# Mutations in a minibinder against RdgC

The target was recombination-associated protein RdgC from Myxococcota, possibly a single domain of it.

Target sequence: MDYVDRIERARFLGREFLVWLWHESEAKEGVLTLSNGEACEVWLEAQLTLVGAEDEKSESKLKSAMPSASPEAKEALRQGKLPIKAKLRIARGTQTWGFLLNADTLSIASVQIPALLREENDEKFYERMELVETLETILDDLLGQFLELRTSETWDGRVMPQLRDWVRAA

Starting binder sequence: MKEIHKEIWEEIKKLFDPYLKNFNWPRMRRVSKALRELKKAAVEGDDEKVAELVEELLDLMLN

Here is the predicted structure of the unmutated complex.
């Protein structure tokens, strides 16, 4: 079984991606760097759902301005729960996207895109499509960064200890 | 652009907003590429390419 098949079968990799993204956002005060050097803001806000690894009905649903900063969210992580759904806000320059991410399916719901500037119907259609493509490119970049770390020799020796220390220090 | 190709383009565009309500983001890259290629094929009057891209878009956005 090659690595791609393993990722596709292992729902927990999407959940680990959300944990990593959560940590990176908090540690870097929301400002992450894309592979091309551009900065973007990433925040987990408004909604966060975590489930237990062996009992997915053991669920923590948190709704507040910033549930990812709450003691309840950190306690859920310490109990071994993993995020399965998170509402994300991503900003680049003056452009802001909002959406609900499902970690198990990599699906996006309720996407909010930056305000359209075009007036004509076809131009508005293309502008809307381009704004969703920009979001996809940002997410592909962030997921790619995570997967590179996750499959690297530094994961167990450095990244996982950092994540454990972060959860414990809450 | 042929009238039939204009009608096809308008109908395919109508699928995009419902698709955005809940979509798998890795697949979106294929959707947006196919949408651009469909418009280009329609402007060029390429019947075979339009038909091919319509089939691909219906599969990507509805299945």
């Amino acid at each position: 079984m090659d690595y791609v098949d393993r990722i596709e079968r292992a729902r927990f990799l999407g959940r680990e991606f959300l944990v990593w993204l959560w940590h990176e956002s908090e540690a870097k005060e929301g400002v992450l760097t894309l592979s091309n050097g551009e900065a973007c803001e990433v925040w987990l806000e408004a909604q966060l759902t975590l489930v237990g690894a062996e009992d997915e009905k053991s669920e923590s649903k948190l709704k507040s301005a910033m549930p990812s900063a709450s003691p309840e969210a950190k306690e859920a992580l310490r109990q071994g729960k993993l995020p399965i759904k998170a509402k994300l806000r991503i900003a680049r320059g003056t452009q802001t996207w909002g959406f609900l991410l499902n970690a198990d399916t990599l699906s996006i719901a309720s996407v909010q895109i930056p305000a359209l500037l075009r007036e004509e119907n076809d131009e508005k259609f293309y502008e809307r499509m381009e704004l969703v493509e920009t979001l996809e490119t940002i997410l592909d970049d962030l997921l790619g960064q995570f997967l590179e770390l996750r499959t690297s020799e530094t994961w167990d020796g450095r990244v996982m200890p950092q994540l454990r220390d972060w959860v414990r220090a809450a | 652009m042929k009238e039939i190709h204009k009608e096809i383009w308008e109908e395919i565009k109508k699928l995009f907003d419902p698709y955005l309500k809940n979509f798998n983001w890795p697949r979106m890259r294929r959707v947006s590429k196919a949408l651009r290629e469909l418009k280009k094929a329609a402007v060029e009057g390429d019947d075979e390419k339009v038909a091919e891209l319509v089939e691909e878009l219906l599969d990507l956005m509805l299945n």

All structures and binding effects described here were computed predictions, and none was measured experimentally.

## Trial 1: tyrosine in place of Asp17 and Lys39, glutamate in place of Phe23, tryptophan in place of Arg36

Introduced into the starting binder, the initial reference, these mutations produced a large predicted loss in binding. No reliable pose emerged. The binder's Asp17, Arg36 and Lys39 had formed salt bridges with target Arg128, Glu133 and Asp122, respectively, which uncharged aromatics could not reproduce. Glutamate also put charge at a hydrophobic contact.

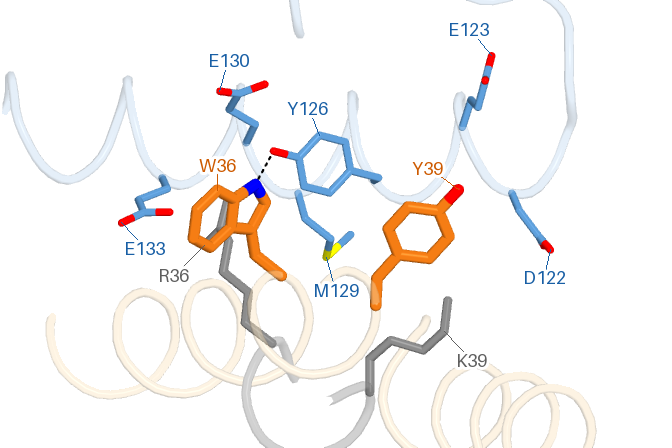
Tryptophan in place of Arg36 and tyrosine in place of Lys39 near target Asp122, Met129 and Glu133, with old side chains gray, new ones orange and target residues blue. Here and below, any dashes link polar atoms that lie close in one sampled model; only those that persist from model to model count as bonds in the text.

## Trial 2: tyrosine in place of Phe16, valine in place of Asn22, isoleucine in place of Trp25

Binding was expected to fall far below the reference. The binder's Phe16 had rested against target Phe125 and Met129, Trp25 had reached a hydrophobic patch around target Leu106, and Asn22 had made only glancing contact. Without a trustworthy pose, the cause remained unclear.

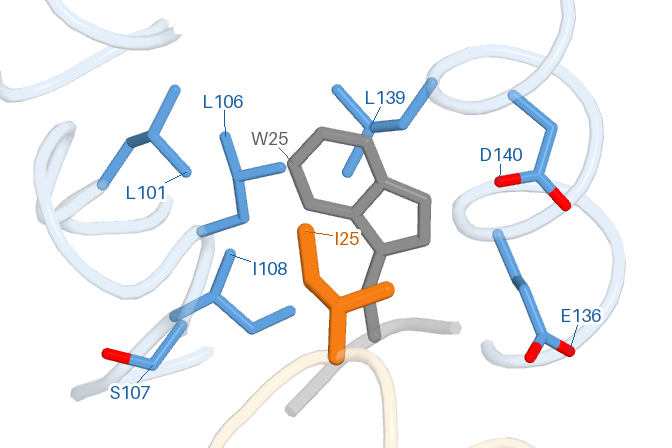
Isoleucine in place of Trp25, near target Leu106, Ile108 and Leu139.

## Trial 3: methionine in place of Ile12, lysine in place of Arg29, proline in place of Ser32

With these mutations present, the binder's predicted hold loosened, and its placement became uncertain. Its Ile12 had lacked steady contact, and lysine kept Arg29's charge. Proline was the likeliest culprit, since it could distort the second helix and removed Ser32's hydrogen bond to target Glu133.

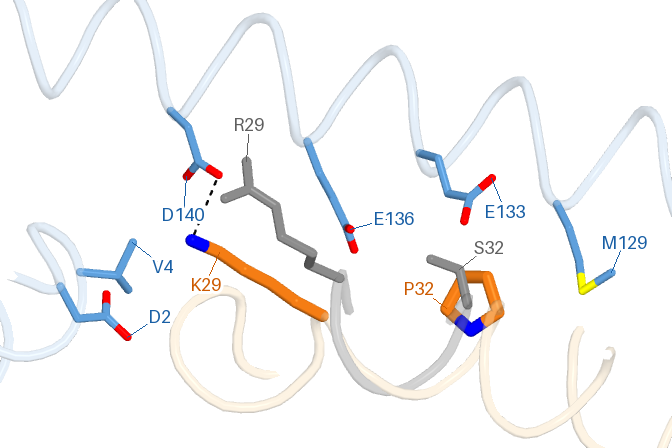
Lysine in place of Arg29 and proline in place of Ser32, near target Glu133 and Glu136.

## Trial 4: tryptophan in place of Tyr19, aspartate in place of Lys21, glutamate in place of Trp25

Predicted affinity declined steeply from the reference, with no dependable pose. The binder's Tyr19 had made no lasting contact, and Lys21 had bonded to target Ser110 through its backbone. Glutamate at position 25 probably suited neither the target's leucines nor its nearby Glu136 and Asp140.

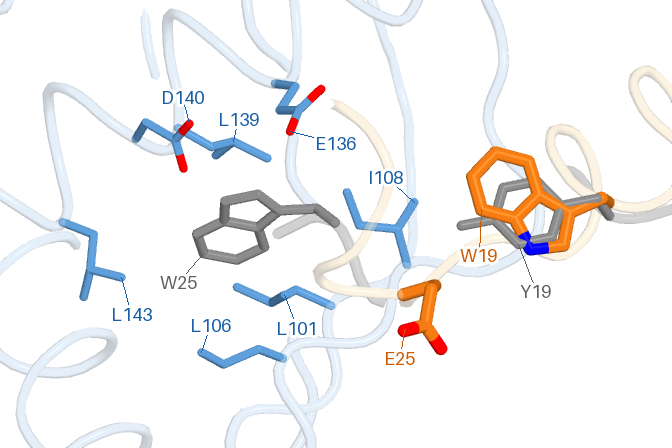
Glutamate in place of Trp25 and tryptophan in place of Tyr19, overlaid on the reference pose, with target Leu106, Glu136 and Asp140.

## Trial 5: arginine in place of Trp25, leucine in place of Pro26, lysine in place of Arg29

Once these were introduced, the modelled interaction weakened greatly and lacked a clear pose. The binder's Trp25 and Pro26 had both leaned on target Leu106. Despite acidic neighbours, arginine at position 25 may have been too polar for that patch.

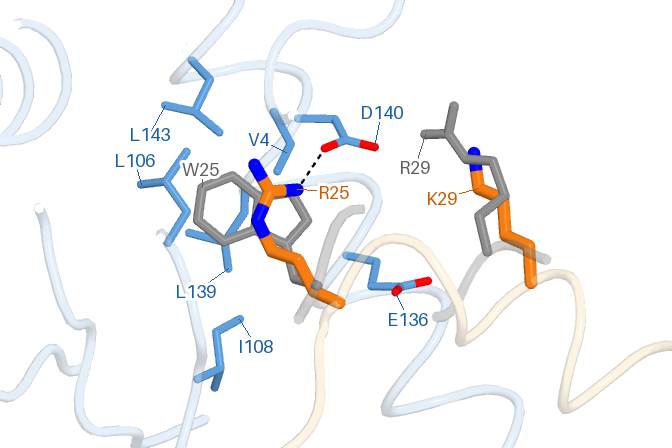
Arginine in place of Trp25 and lysine in place of Arg29, near target Leu106, Leu139 and Asp140.

## Trial 6: tyrosine in place of Lys21, lysine in place of Arg29 and Arg36

These mutations produced a predicted loss in binding and left the pose unresolved. The binder's arginines had paired with target Glu133, Glu136 and Asp140. Both charges survived, and Lys21 had bonded through its backbone, so the contacts offered no clear explanation.

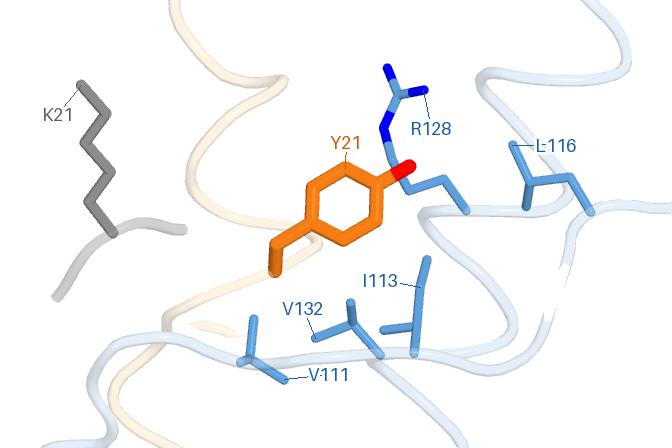
Tyrosine in place of Lys21, overlaid on the reference pose, near target Val111 and Arg128.

## Trial 7: arginine in place of Glu10, tyrosine in place of Asp17, methionine in place of Phe23, histidine in place of Leu35

Binding was expected to decrease sharply, and no convincing pose appeared. Replacing the binder's Glu10 removed a like charge near target Asp122. Any benefit was presumably outweighed by losing Asp17's salt bridge, removing Phe23's ring from target Ile108, Val111 and Val132, or making position 35 polar.

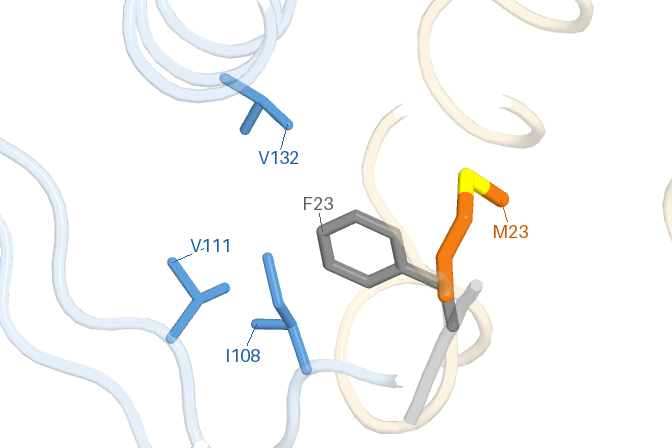
Methionine in place of Phe23, overlaid on the reference pose, near target Ile108, Val111 and Val132.

## Trial 8: tyrosine in place of Arg29, asparagine in place of Ser32, serine in place of Lys39

The binder's predicted hold loosened considerably, leaving its position undetermined. Its Arg29 had paired with target Glu136 and Asp140, and Lys39 with target Asp122. Removing these positive charges from an acidic helix's partner plausibly mattered, although the larger residue at position 32 could also have contributed.

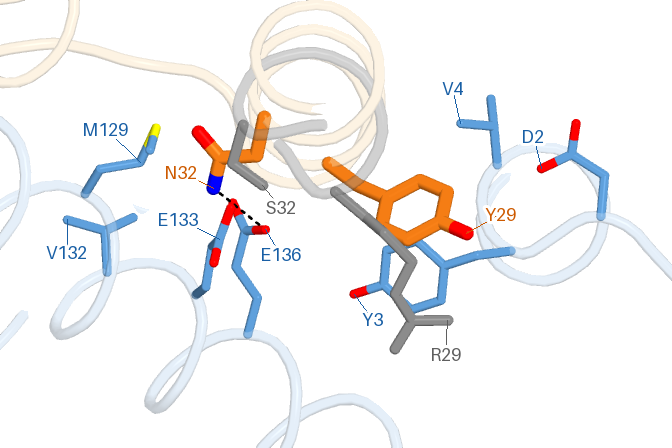
Tyrosine in place of Arg29 and asparagine in place of Ser32, near target Glu133 and Glu136.

## Trial 9: tryptophan in place of Lys13, valine in place of Leu20, glutamate in place of Asn22, asparagine in place of Lys39

Computed affinity dropped far below the reference, without a credible pose. Both binder lysines had formed salt bridges with target Asp122, so that acid probably lost its partners. Valine also shortened the side chain that had reached target Val132.

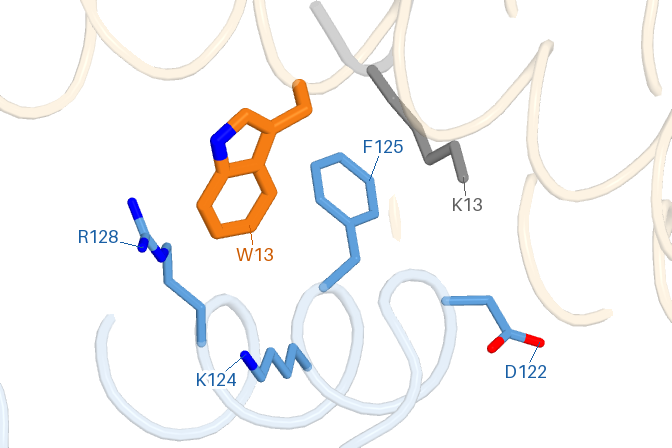
Tryptophan in place of Lys13, near target Asp122 and Phe125.

## Trial 10: phenylalanine in place of Lys21, tryptophan in place of Phe23, methionine in place of Arg29, glutamine in place of Arg36

The modelled interaction weakened severely, and docking was ambiguous. Neutral replacements for the binder's arginines could not form salt bridges with target Glu133, Glu136 or Asp140. Tryptophan may also have crowded the site around target Ile108.

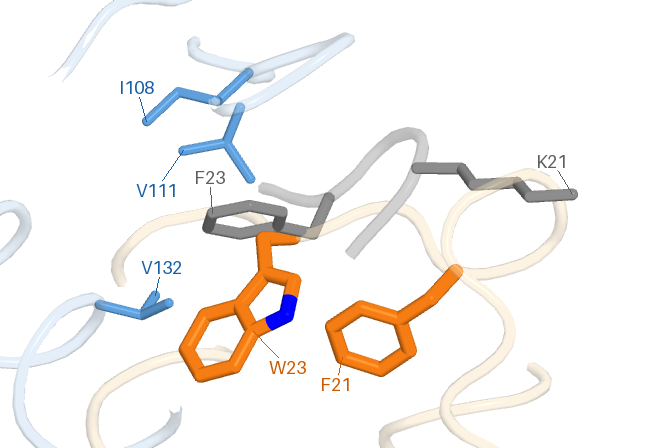
Tryptophan in place of Phe23 and phenylalanine in place of Lys21, overlaid on the reference pose, with target Ile108, Val111 and Val132.

## Trial 11: histidine in place of Phe16, lysine in place of Arg29, phenylalanine in place of Leu35, serine in place of Arg36

This set produced a large predicted loss in binding and no firm pose. The binder's Phe16, Leu35 and Arg36 had all touched target Met129. Changing their polarity and size together may have spoiled that packing, and serine gave up the salt bridge to target Glu133.

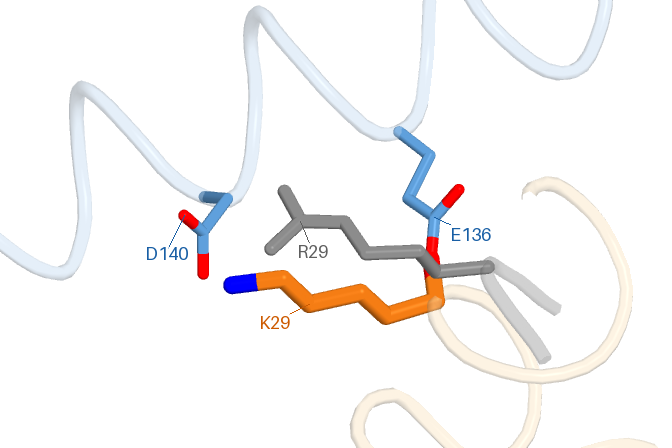
Lysine in place of Arg29, near target Glu136 and Asp140.

## Trial 12: serine in place of Trp9, tryptophan in place of Asn22, valine in place of Pro26 and Leu35

Binding was expected to decrease substantially, with the pose in doubt. The binder's Trp9 had covered target Phe125 and Tyr126, and Leu35 had also met target Phe125. Smaller replacements probably left those rings exposed.

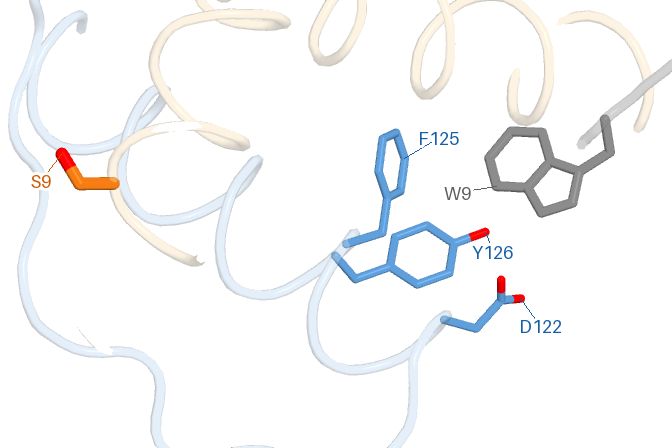
Serine in place of Trp9, overlaid on the reference pose, near target Phe125 and Tyr126.

## Trial 13: histidine in place of Lys13, leucine in place of Phe16, alanine in place of Ser32, methionine in place of Leu35

The binder's predicted hold slackened markedly, and no pose was well supported. Its residues 13, 16 and 35 had surrounded target Phe125, so hydrophobicity alone may not have preserved the fit. Histidine, usually neutral, was a poor partner for target Asp122, and alanine lacked the hydroxyl for target Glu133.

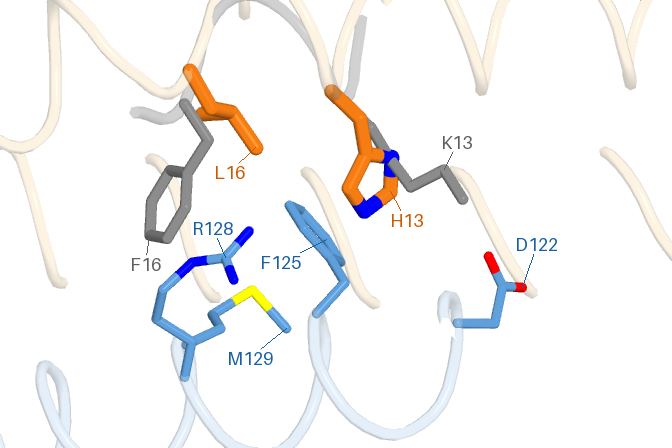
Histidine in place of Lys13 and leucine in place of Phe16, overlaid on the reference pose, near target Asp122, Phe125 and Met129.

## Trial 14: leucine in place of Lys13, glutamate in place of Asp17 and Leu20, tryptophan in place of Arg29

Predicted affinity declined heavily from the reference, with no settled pose. Binder position 17 kept its charge, but positions 13 and 29 lost their salt bridges. Glutamate at position 20 was probably unwelcome against hydrophobic target Val132.

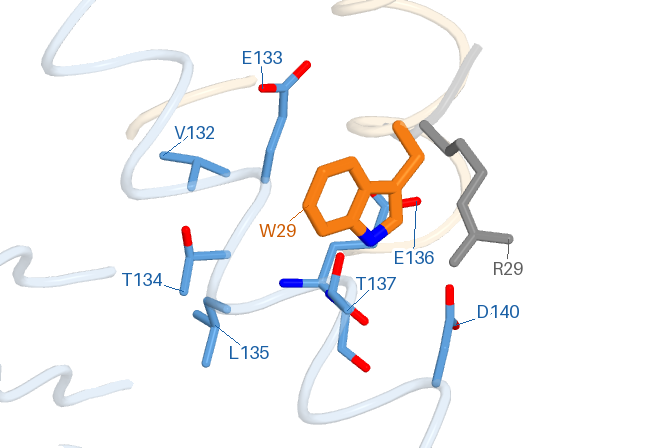
Tryptophan in place of Arg29, overlaid on the reference pose, near target Glu136 and Asp140.

## Trial 15: tyrosine in place of Trp25, tryptophan in place of Pro26, valine in place of Lys39

The modelled interaction weakened, and the pose was unreliable. Adjacent aromatics on the binder may have fitted awkwardly beside target Leu106, while valine removed a salt bridge to target Asp122. These effects could not be separated.

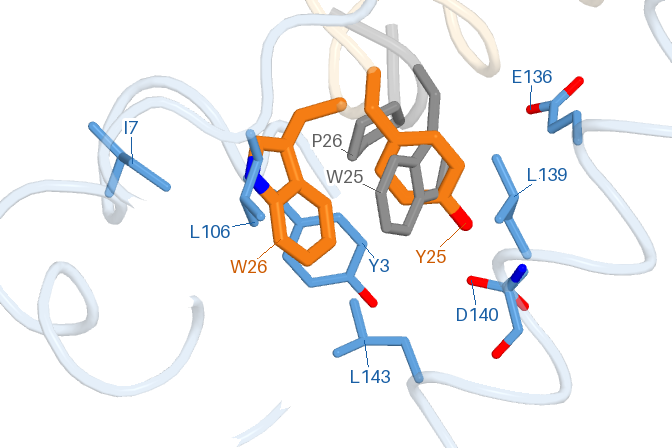
Tyrosine in place of Trp25 and tryptophan in place of Pro26, near target Leu106 and Leu139.

## Trial 16: tyrosine in place of Phe16, glutamate in place of Lys21, aspartate in place of Asn24, lysine in place of Arg29

Introduced into the reference, these mutations produced a predicted gain in binding. The binder's Tyr16 kept the packing against target Phe125 and Met129 and added target Arg128. Glu21 preserved the backbone bond to target Ser110. Asp24 exchanged a hydrogen bond to the backbone of target Thr105 for a salt bridge with target Arg11. Lys29 still touched target Glu136 but formed a salt bridge only with target Asp140.

Elsewhere, the binder's Trp9 gained a hydrogen bond to target Asp122, and Phe23 lost contact with target Val132. The added contacts may have helped, but no mutation was isolated. All four were carried into the new reference.

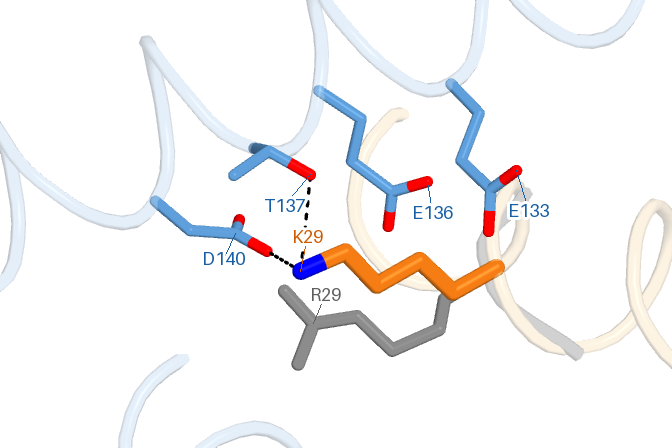
Lysine in place of Arg29, near target Glu136, Thr137 and Asp140.

## Trial 17: isoleucine in place of Trp25, glutamate in place of Pro26, valine in place of Met28

Binding was expected to increase greatly over the new reference. The binder's Ile25 kept the backbone bond to target Leu106 and the packing against target Leu106, Ile108, Glu136 and Leu139. It gave up tryptophan's contacts with target Phe17, Leu101 and Leu143 and its hydrogen bond to target Asp140. Glu26 left target Leu106 and only grazed target Glu136, while Val28 added target Glu133 to its contacts with target Val132 and Glu136.

The binder's Phe23 regained target Val132, and Ser32 lost target Met129. Smaller side chains may have seated the helix better, although the contacts did not explain so large a gain. Isoleucine at position 25 had also appeared in the much poorer trial 2, so its effect seemed to depend on context. All three mutations were kept.

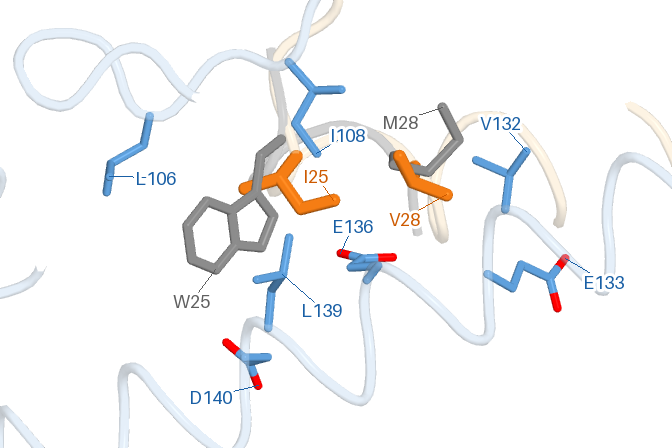
Isoleucine in place of Trp25 and valine in place of Met28, near target Leu106, Val132 and Leu139.

## The final design

The best design combined the mutations of trials 16 and 17. It had a confidently modelled interface and far better predicted binding than the start.

Final binder sequence: MKEIHKEIWEEIKKLYDPYLENFDIERVKRVSKALRELKKAAVEGDDEKVAELVEELLDLMLN

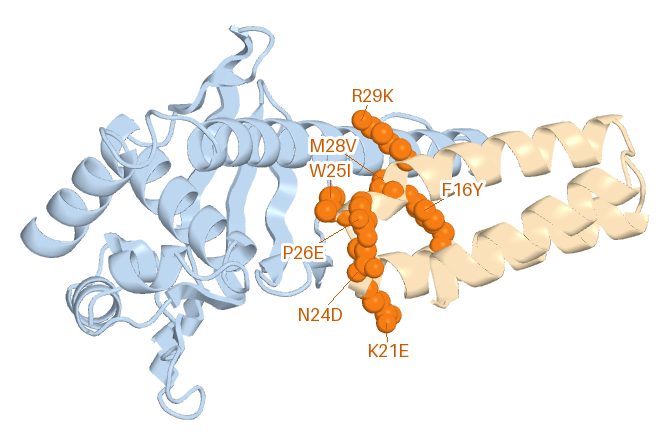
The final complex, with the target pale blue, the binder pale orange and side chains differing from the start as orange spheres.

## What the predictions favored

The predictions favored a hydrophobic core along the target's helix. Aromatic Trp9 and Tyr16, with aliphatic Leu35, covered the area around target Phe125, while the binder's Leu20, Phe23 and Val28 met target Val132. Binder position 25 suited a hydrophobic residue beside target Leu106, Ile108 and Leu139, and isoleucine sufficed in the final setting. Backbone bonds from binder positions 21, 23 and 25 secured target Ser110, Ile108 and Leu106.

Around this core they favored complementary polar groups: the binder's Lys13 and Lys39 for target Asp122, Asp17 for target Arg128, and Arg36 and a small Ser32 for target Glu133. The binder's Lys29 ended up against target Glu136, hydrogen-bonded to target Thr137. Asp24's salt bridge did not persist in the final model, so it appeared less central.

Combinations that removed the starting salt-bridging charges, put charge at binder positions 20, 23 or 25, shrank Trp9 or placed proline at position 32 were disfavored. Because every trial changed several residues, these preferences remained inferences.